Side-chain choices for a minibinder against a LysR family transcriptional regulator

How can a binder cover a patch of leucine, isoleucine and phenylalanine while accommodating the charged and polar groups around it? This site on a LysR family transcriptional regulator poses that problem across several helices and loops, and the starting design meets it with an 85-residue helical minibinder. All structures and binding outcomes here come from computation, and none has been measured.

Target sequence: MKNYSRATTGIDLNLIPVFIEIVRCGSMAKASLRLEMSRPAVSLALKRFNQLFDEPLFYRKGLYLEPTEKALDLTRSLEILMGEIHDNIAGVNSARNKAPTQNVPERENIMPRSEPTL

Starting binder sequence: MNVFEAYDTVFSYWSPAPAFLAFLIKNLMSTGIRDGEKEEAIRVLRKVLKKYGKDEGFLDFFREIVEQVGDEDYRRFFEDYVANN

Predicted structure:
């Protein structure tokens, strides 16, 4: 059982694109080239990302990583949710039909600010 | 897959760490508000409460999220859940 007393601690959403790219490439070496990150930086990011979940996301298969079936489902879900997070951040006028000027976000949602664009 | 199915998948098949879980719950509530789809968001949130809601620590955690979001419909939903469970 997780300790819920740490609720709302900041989360690094930059880990999500790294995870997705590793699933797509099948190896940290290929992902590091695509992301233009060092191999140790990709490895650390995947380690941090896996700490967000309670089971392994990959098998080691020789020199490559094989995602679990659940990791593939997670990837699809996270691609959709990343789009929603971007929409919530930009949400002042995401529909273009809303009143345009908010100098302070009055959105009912809560969004991280520093997320890189994918 | 639609956005509510994506949330449902993560909540149903995984146990996200508390900080990530809070972030996902808040973002789901925000999507429901933004898109006028609170009924769909509540449907997913009810499953979250069914999975975790026997844990008193989780209920306090969820209450804090509802209070932070500040939406009357989510507050009423949670109050009704607590009264009936």
């Amino acid at each position: 059982m997780k300790n819920y007393s740490r609720a709302t601690t900041g989360i690094d959403l930059n880990l999500i694109p790294v995870f997705i790219e590793i699933v797509r490439c099948g190896s940290m070496a290929k992902a590091s080239l695509r992301l233009e990150m060092s191999r140790p930086a990709v490895s650390l990011a995947l380690k941090r990302f896996n700490q967000l979940f309670d089971e392994p996301l990959f098998y080691r298969k020789g020199l490559y990583l094989e995602p679990t079936e659940k990791a593939l489902d997670l990837t699809r879900s996270l691609e959709i949710l990343m789009g929603e997070i971007h929409d919530n951040i930009a949400g002042v006028n995401s529909a273009r039909n809303k009143a345009p000027t908010q100098n302070v976000p009055e959105r009912e949602n809560i969004m991280p600010r520093s997320e890189p664009t994918l | 897959m639609n956005v509510f199915e994506a949330y449902d998948t993560v909540f149903s098949y995984w146990s996200p760490a508390p900080a990530f879980l809070a972030f996902l719950i808040k973002n789901l509530m925000s999507t429901g508000i933004r898109d006028g789809e609170k009924e769909e968001a509540i449907r997913v949130l009810r499953k979250v409460l069914k999975k975790y809601g026997k844990d008193e620590g989780f209920l306090d955690f969820f209450r804090e999220i509802v209070e932070q979001v500040g939406d009357e419909d989510y507050r009423r939903f949670f109050e009704d859940y607590v009264a009936n469970n």

Each variant is made from the running best, initially the starting design, and compared with it.

1. What does V3M+F23Q+R34Q do? Predicted binding is sharply reduced. In the running best, binder Val3 rests against target Glu84, Phe23 covers target Ile11, Leu13 and Ile85, and Arg34 forms a salt bridge with target Glu84 and a hydrogen bond with Asn88. The variant cannot be placed reliably. Putting an amide on a hydrophobic patch and removing a charge pair are both plausible costs, but their effects cannot be separated.

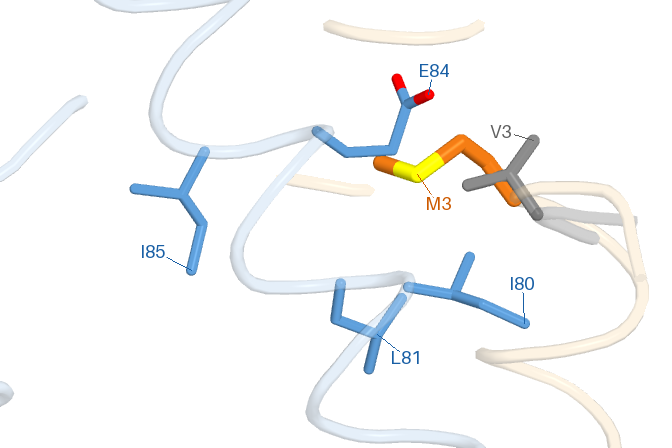
V3M is overlaid on the earlier pose near target Ile80, Leu81, Glu84 and Ile85, with the old side chain gray, the new one orange and target residues blue. Throughout, dashed lines are the polar contacts of just the one model drawn; the discussion ignores those that don't recur across predictions.

2. How does A6W+S15N+I33T fare? It ranks far lower, and its binding geometry is uncertain. Binder Ala6, in the first helix, normally fits against target Ser77, Ile80 and Leu81. Binder Ser15 hydrogen-bonds to target Lys2 and Asp54, while Ile33 has no lasting contact. Tryptophan may simply be too large for the alanine's space.

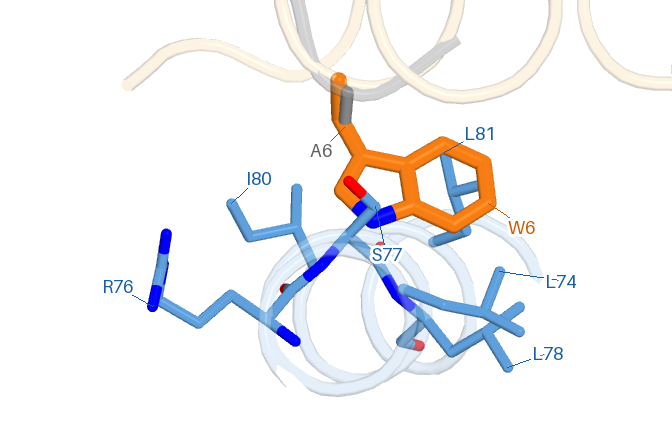
A6W is overlaid on the earlier pose beside target Ser77, Ile80 and Leu81.

3. What follows from K26Y alone? Predicted binding is essentially unchanged. Binder Lys26, in the second helix, only grazes target Thr8, and tyrosine finds no steady partner. A few contacts shift elsewhere, but this position seems too peripheral for a ring to add much.

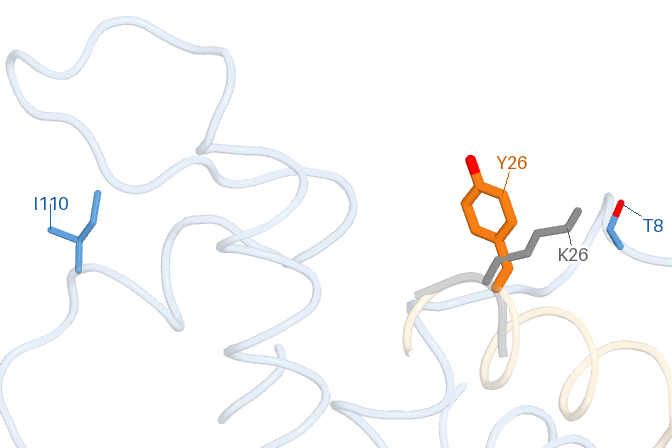
K26Y is shown with target Thr8 and Ile110.

4. Where does P16D+P18K+L24F rank? It comes out about level and is not kept. Binder position 16 remains marginal, and Lys18 meets target Lys2 and Tyr4 as proline did. Binder Phe24 reaches target Ile16, Leu78, Leu81 and Ile85, where leucine only brushed Leu81. That extra packing may be offset by contacts lost at binder Trp14 and Ser15.

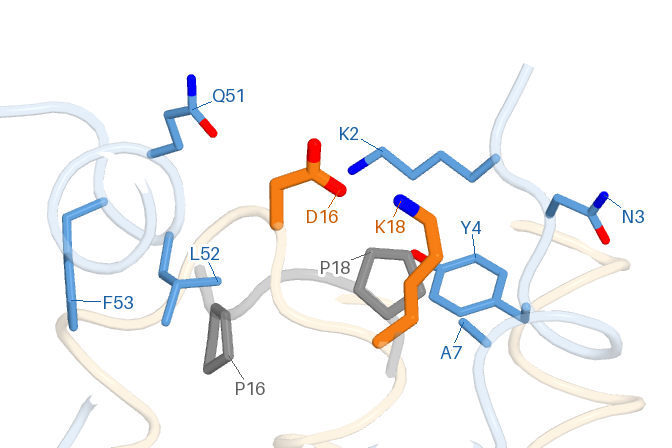
P18K and P16D appear with target Lys2, Tyr4, Leu52 and Phe53.

5. What is the effect of A6S+N27Y+D55N? The predicted effect is negative, with no dependable model of the complex. Serine brings a hydroxyl to the largely hydrophobic seat of binder Ala6. Tyrosine replaces binder Asn27, which touches target Ile85 and hydrogen-bonds to Asn88, and binder Asp55, beside target Met1, loses its charge. Any of these could contribute.

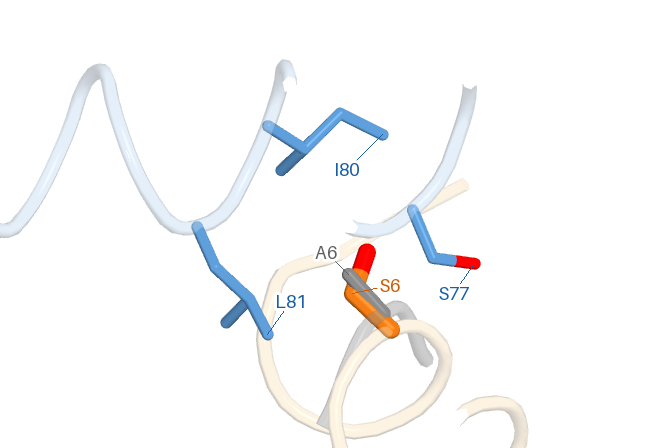
A6S is drawn with target Ser77, Ile80 and Leu81.

6. What happens with P18Q+A19L+D55E? It is expected to be a much weaker binder. Beforehand, binder Pro18 lies against target Lys2 and Tyr4, Ala19 skims target Thr9, and Asp55 meets target Met1. Proline may help set the start of the second helix, but lysine was tolerated there in variant 4. Without a trustworthy pose, the cause stays open.

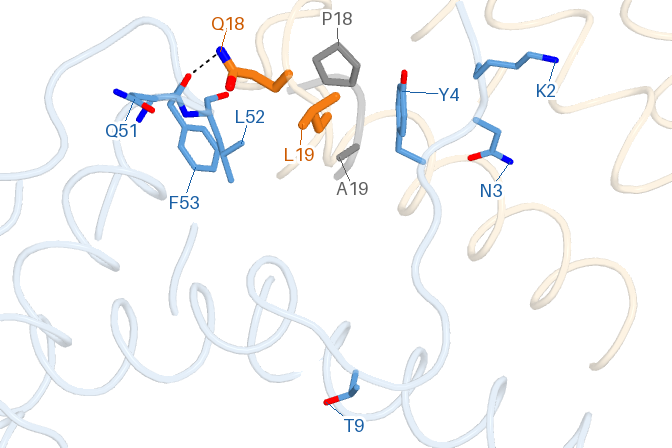
P18Q and A19L appear with target Lys2, Tyr4, Thr9 and Leu52.

7. How does A6H+A17I+D55K compare? It ranks lower, and its new contacts cannot be assigned. Binder Ala17 normally shares a backbone hydrogen bond with target Leu52, which a branched isoleucine might strain. Histidine could crowd binder position 6, and the charge reversal at 55 is a further unknown.

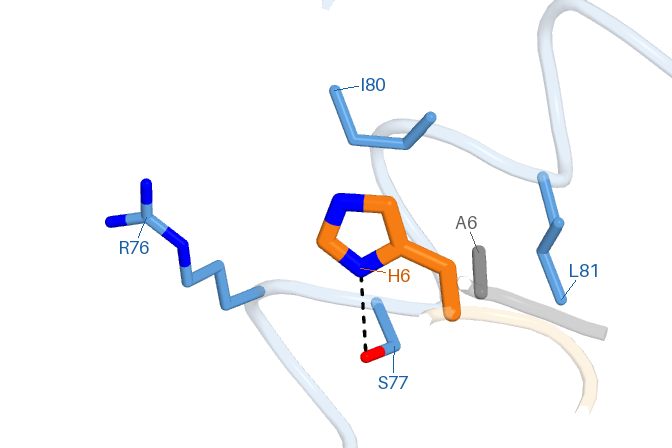
A6H is shown with target Arg76, Ser77, Ile80 and Leu81.

8. What does P18Y do by itself? Predicted binding is reduced, and no pose is well supported. The aromatic ring may fit poorly where binder Pro18 meets target Lys2 and Tyr4. Since flexible lysine retained those contacts, shape seems a likelier explanation than a strict need for proline.

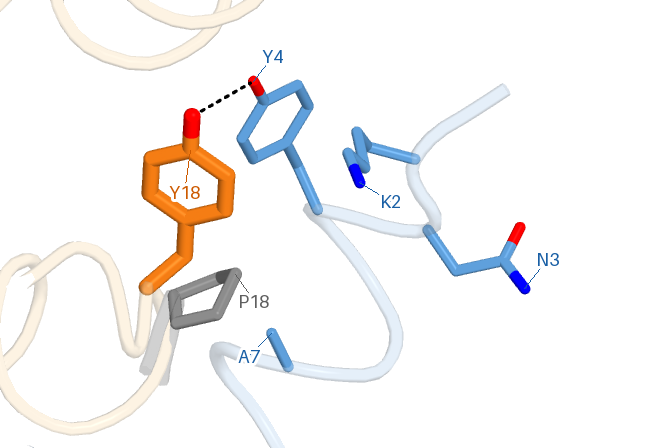
P18Y is drawn with target Lys2, Asn3, Tyr4 and Ala7.

9. What comes of A19K+N27Q+S30L? The ranking hardly moves, so the starting design remains the running best. Binder Lys19 reaches target Ala7, Thr9 and Ile11, well beyond alanine's range. Binder Gln27 preserves asparagine's amide and its contacts with target Ile85 and Asn88, while Leu30 just grazes target Asn88, as serine did. Added contact evidently need not raise the ranking.

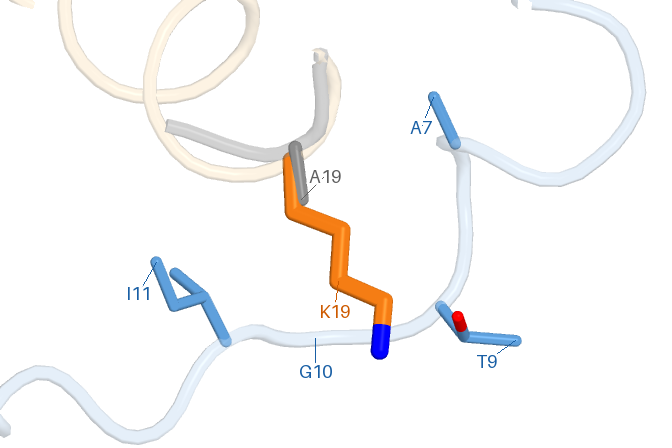
A19K appears with target Ala7, Thr9, Gly10 and Ile11.

10. How does Y7V+D55Y+F58W perform? A weaker binder is expected, with an unresolved pose. Valine shortens binder Tyr7, which leans on target Leu81. The other substitutions enlarge binder Asp55 and Phe58, next to target Met1 and Tyr4 respectively. Lost packing in one place or crowding in the other could account for the result.

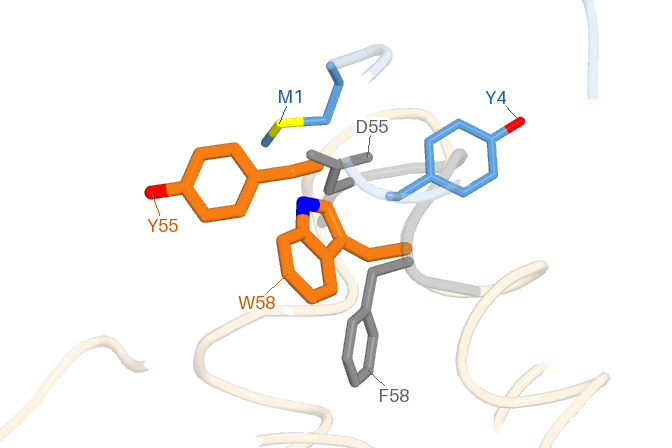
F58W and D55Y are shown with target Met1 and Tyr4.

11. What does F61M change? Predicted binding is improved, and Met61 enters the running best. In the binder's fourth helix, methionine touches target Tyr4 and Ala7 just as phenylalanine did. Binder Pro18 now also meets target Asn3, and Ala22 meets target Ala7, suggesting that a flexible side chain lets this target segment settle closer. Farther away, binder Tyr13 gains a backbone hydrogen bond to target Lys70, while Ser15 loses its hold on target Asp54.

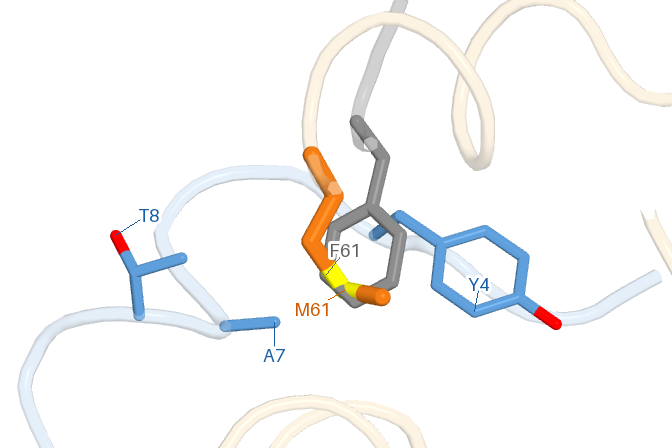
F61M is drawn with target Tyr4, Ala7 and Thr8.

12. What results from V3Y+A6E+F58M? The modelled interface deteriorates greatly. Binder Tyr3 adds a hydrogen bond to target Glu84, Glu6 adds one to target Ser77, and Met58 stays against target Tyr4. However, the new carboxylate lies against target Ile80 and Leu81, where shedding water probably costs more than a hydrogen bond repays. Binder Val10 and Arg34 also lose packing, and no single substitution is isolated.

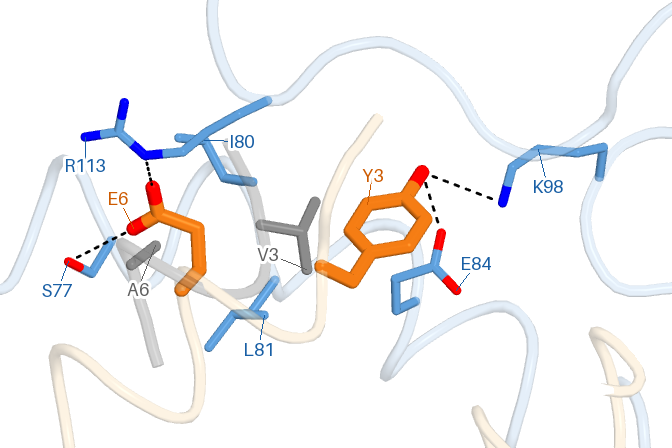
A6E and V3Y appear with target Ser77, Ile80, Leu81 and Glu84.

13. Where does T9N+W14H+S30L stand? It ranks far higher, and all three substitutions carry forward. Binder Thr9 scarcely reached target Ser77, whereas Asn9 hydrogen-bonds to both Ser77 and Asp73. Binder His14 keeps most of tryptophan's packing, including target Phe53 and Leu74, and adds hydrogen bonds to Glu55 and Asp73. The neighbouring binder Ser15 gains backbone hydrogen bonds with target Asp54 and Glu55. This polar network at the acidic rim is the likely source of the gain, since binder Leu30 merely keeps serine's contact with target Asn88.

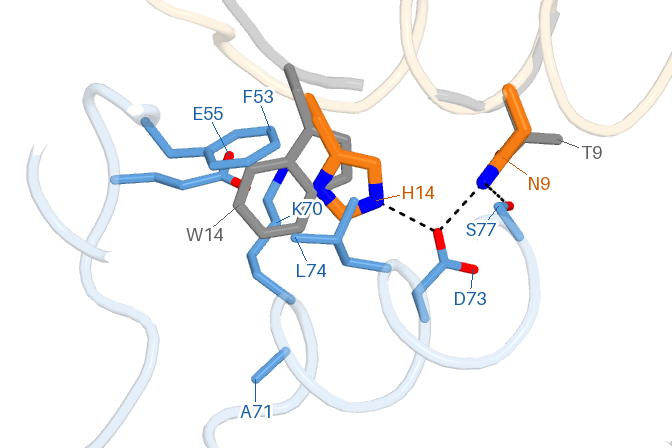
W14H and T9N are shown with target Phe53, Glu55, Asp73, Leu74 and Ser77.

14. What is the effect of Y13N? Predicted binding is about the same, and tyrosine stays. The binder gives up ring packing against target Lys70 and Asp73 but retains the backbone hydrogen bond to Lys70, so the ring appears dispensable. Binder Arg34 also loses its bonds to target Glu84 and Asn88 without an evident net cost.

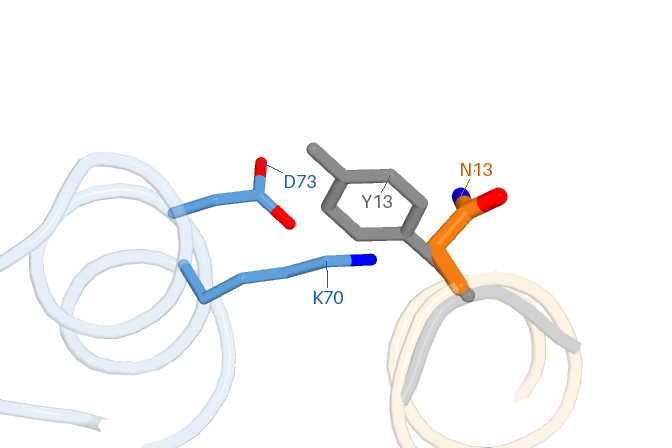
Y13N is drawn with target Lys70 and Asp73.

15. How does N9E fare? The predicted effect is strongly negative. Binder Glu9 still hydrogen-bonds to target Ser77 and even forms a salt bridge with Arg76, but it sets a negative charge beside target Asp73. The hydrogen bonds to that aspartate from binder positions 9 and 14 both disappear. Repulsion and a broken network apparently outweigh the new ion pair.

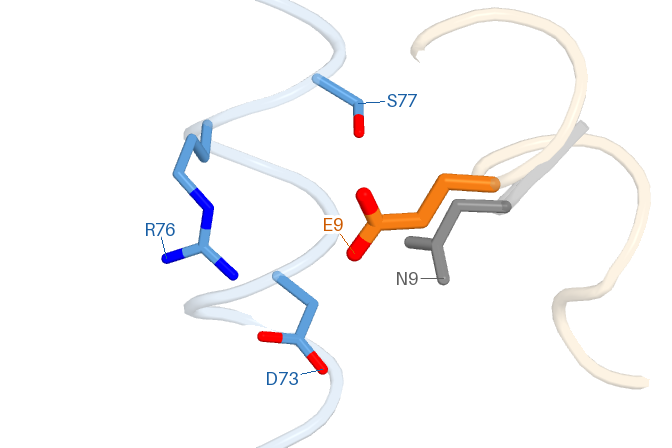
N9E appears with target Asp73, Arg76 and Ser77.

16. What does A19Q+F20M+D35R do? The modelled interface improves, making this the running best. Binder Asp35 sat near the like-charged target Glu84, and Arg35 turns that encounter into a salt bridge. Binder Gln19 rests on target Ala7, which alanine only skimmed. Binder Met20 retains target Ile11, Leu52 and Phe53 but gives up phenylalanine's contacts with Ile16 and Leu78. The charge reversal is an appealing explanation, though it is not tested alone.

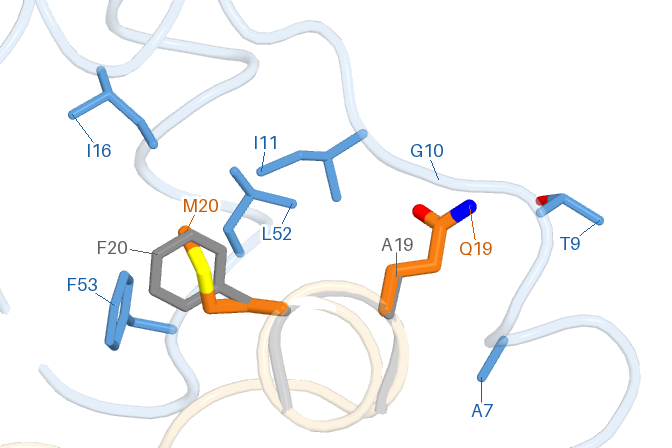
F20M and A19Q are shown with target Ala7, Ile11, Leu52 and Phe53.

17. What happens with S15W+P16M+Q68L? It ranks lower. Binder Ser15 made backbone hydrogen bonds with target Asp54 and Glu55, whereas Trp15 bonds to target Lys2 and lies against Leu52, Phe53 and Leu74. Binder Met16 gains a backbone bond with target Leu52, and Leu68 settles on target Thr8, but Val10 loses target Phe53 and Leu74. The bulkier loop seems to rearrange at the expense of existing contacts.

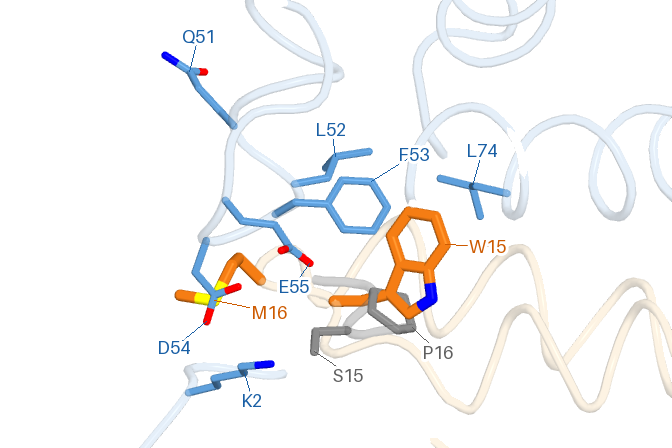
S15W and P16M appear with target Leu52, Phe53, Asp54, Glu55 and Leu74.

18. How does P16V+G57M+M61V compare? Predicted binding is reduced. Binder Val16 keeps target Phe53, Met57 engages target Tyr4 more than glycine did, and Val61 still meets target Tyr4 and Ala7. These local contacts do not explain the drop. Indirect changes may matter, as binder His14 loses target Phe53 and Tyr13 changes its hydrogen bonding.

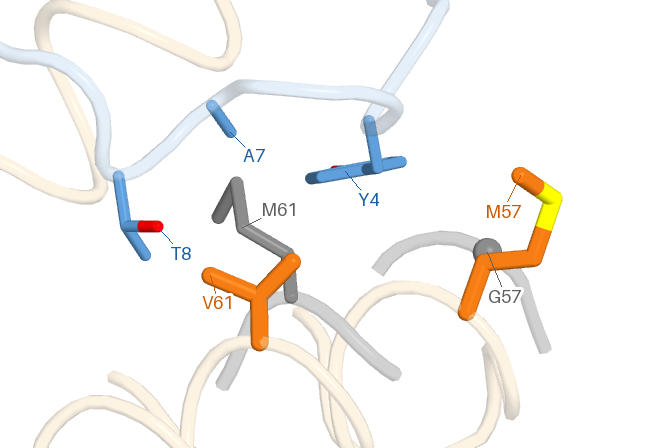
M61V and G57M are drawn with target Tyr4, Ala7 and Thr8.

The best design overall is variant 16, which carries T9N+W14H+A19Q+F20M+S30L+D35R+F61M. It ranks far higher than the start, and its interface is predicted with confidence.

Final binder sequence: MNVFEAYDNVFSYHSPAPQMLAFLIKNLMLTGIRRGEKEEAIRVLRKVLKKYGKDEGFLDMFREIVEQVGDEDYRRFFEDYVANN

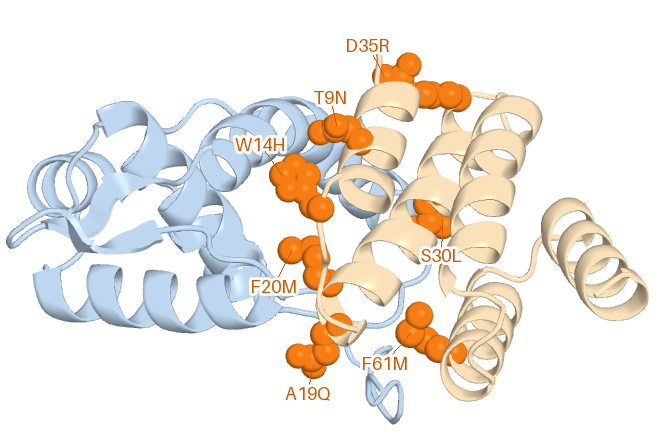
The whole final complex shows the target in pale blue and the binder in pale orange, with side chains that differ from the start as orange spheres.

The predictions favor a hydrophobic centre with a carefully matched polar rim. In the centre, binder Ala6 and Tyr7 cover target Leu81, while Val10, Met20 and Phe23 cover target Ile11, Leu13, Leu52, Phe53, Leu74 and Ile85. Every variant that replaces Ala6 ranks lower, though each also carries other substitutions. Against target Tyr4 and Ala7, flexible methionine is preferred to phenylalanine at binder position 61.

At the rim, the favored combinations put the hydrogen-bonding Asn9 and His14 of the binder beside target Asp73, and binder Arg35 beside target Glu84. They retain the binder's small Ser15 and Ala17, whose backbones pair with target Asp54 and Leu52. The predictions argue most directly against glutamate at binder position 9 and tyrosine at 18. More tentatively, they discourage bulk or charge at 6, a large ring at 15, a polar residue at 23 and an acid at 35.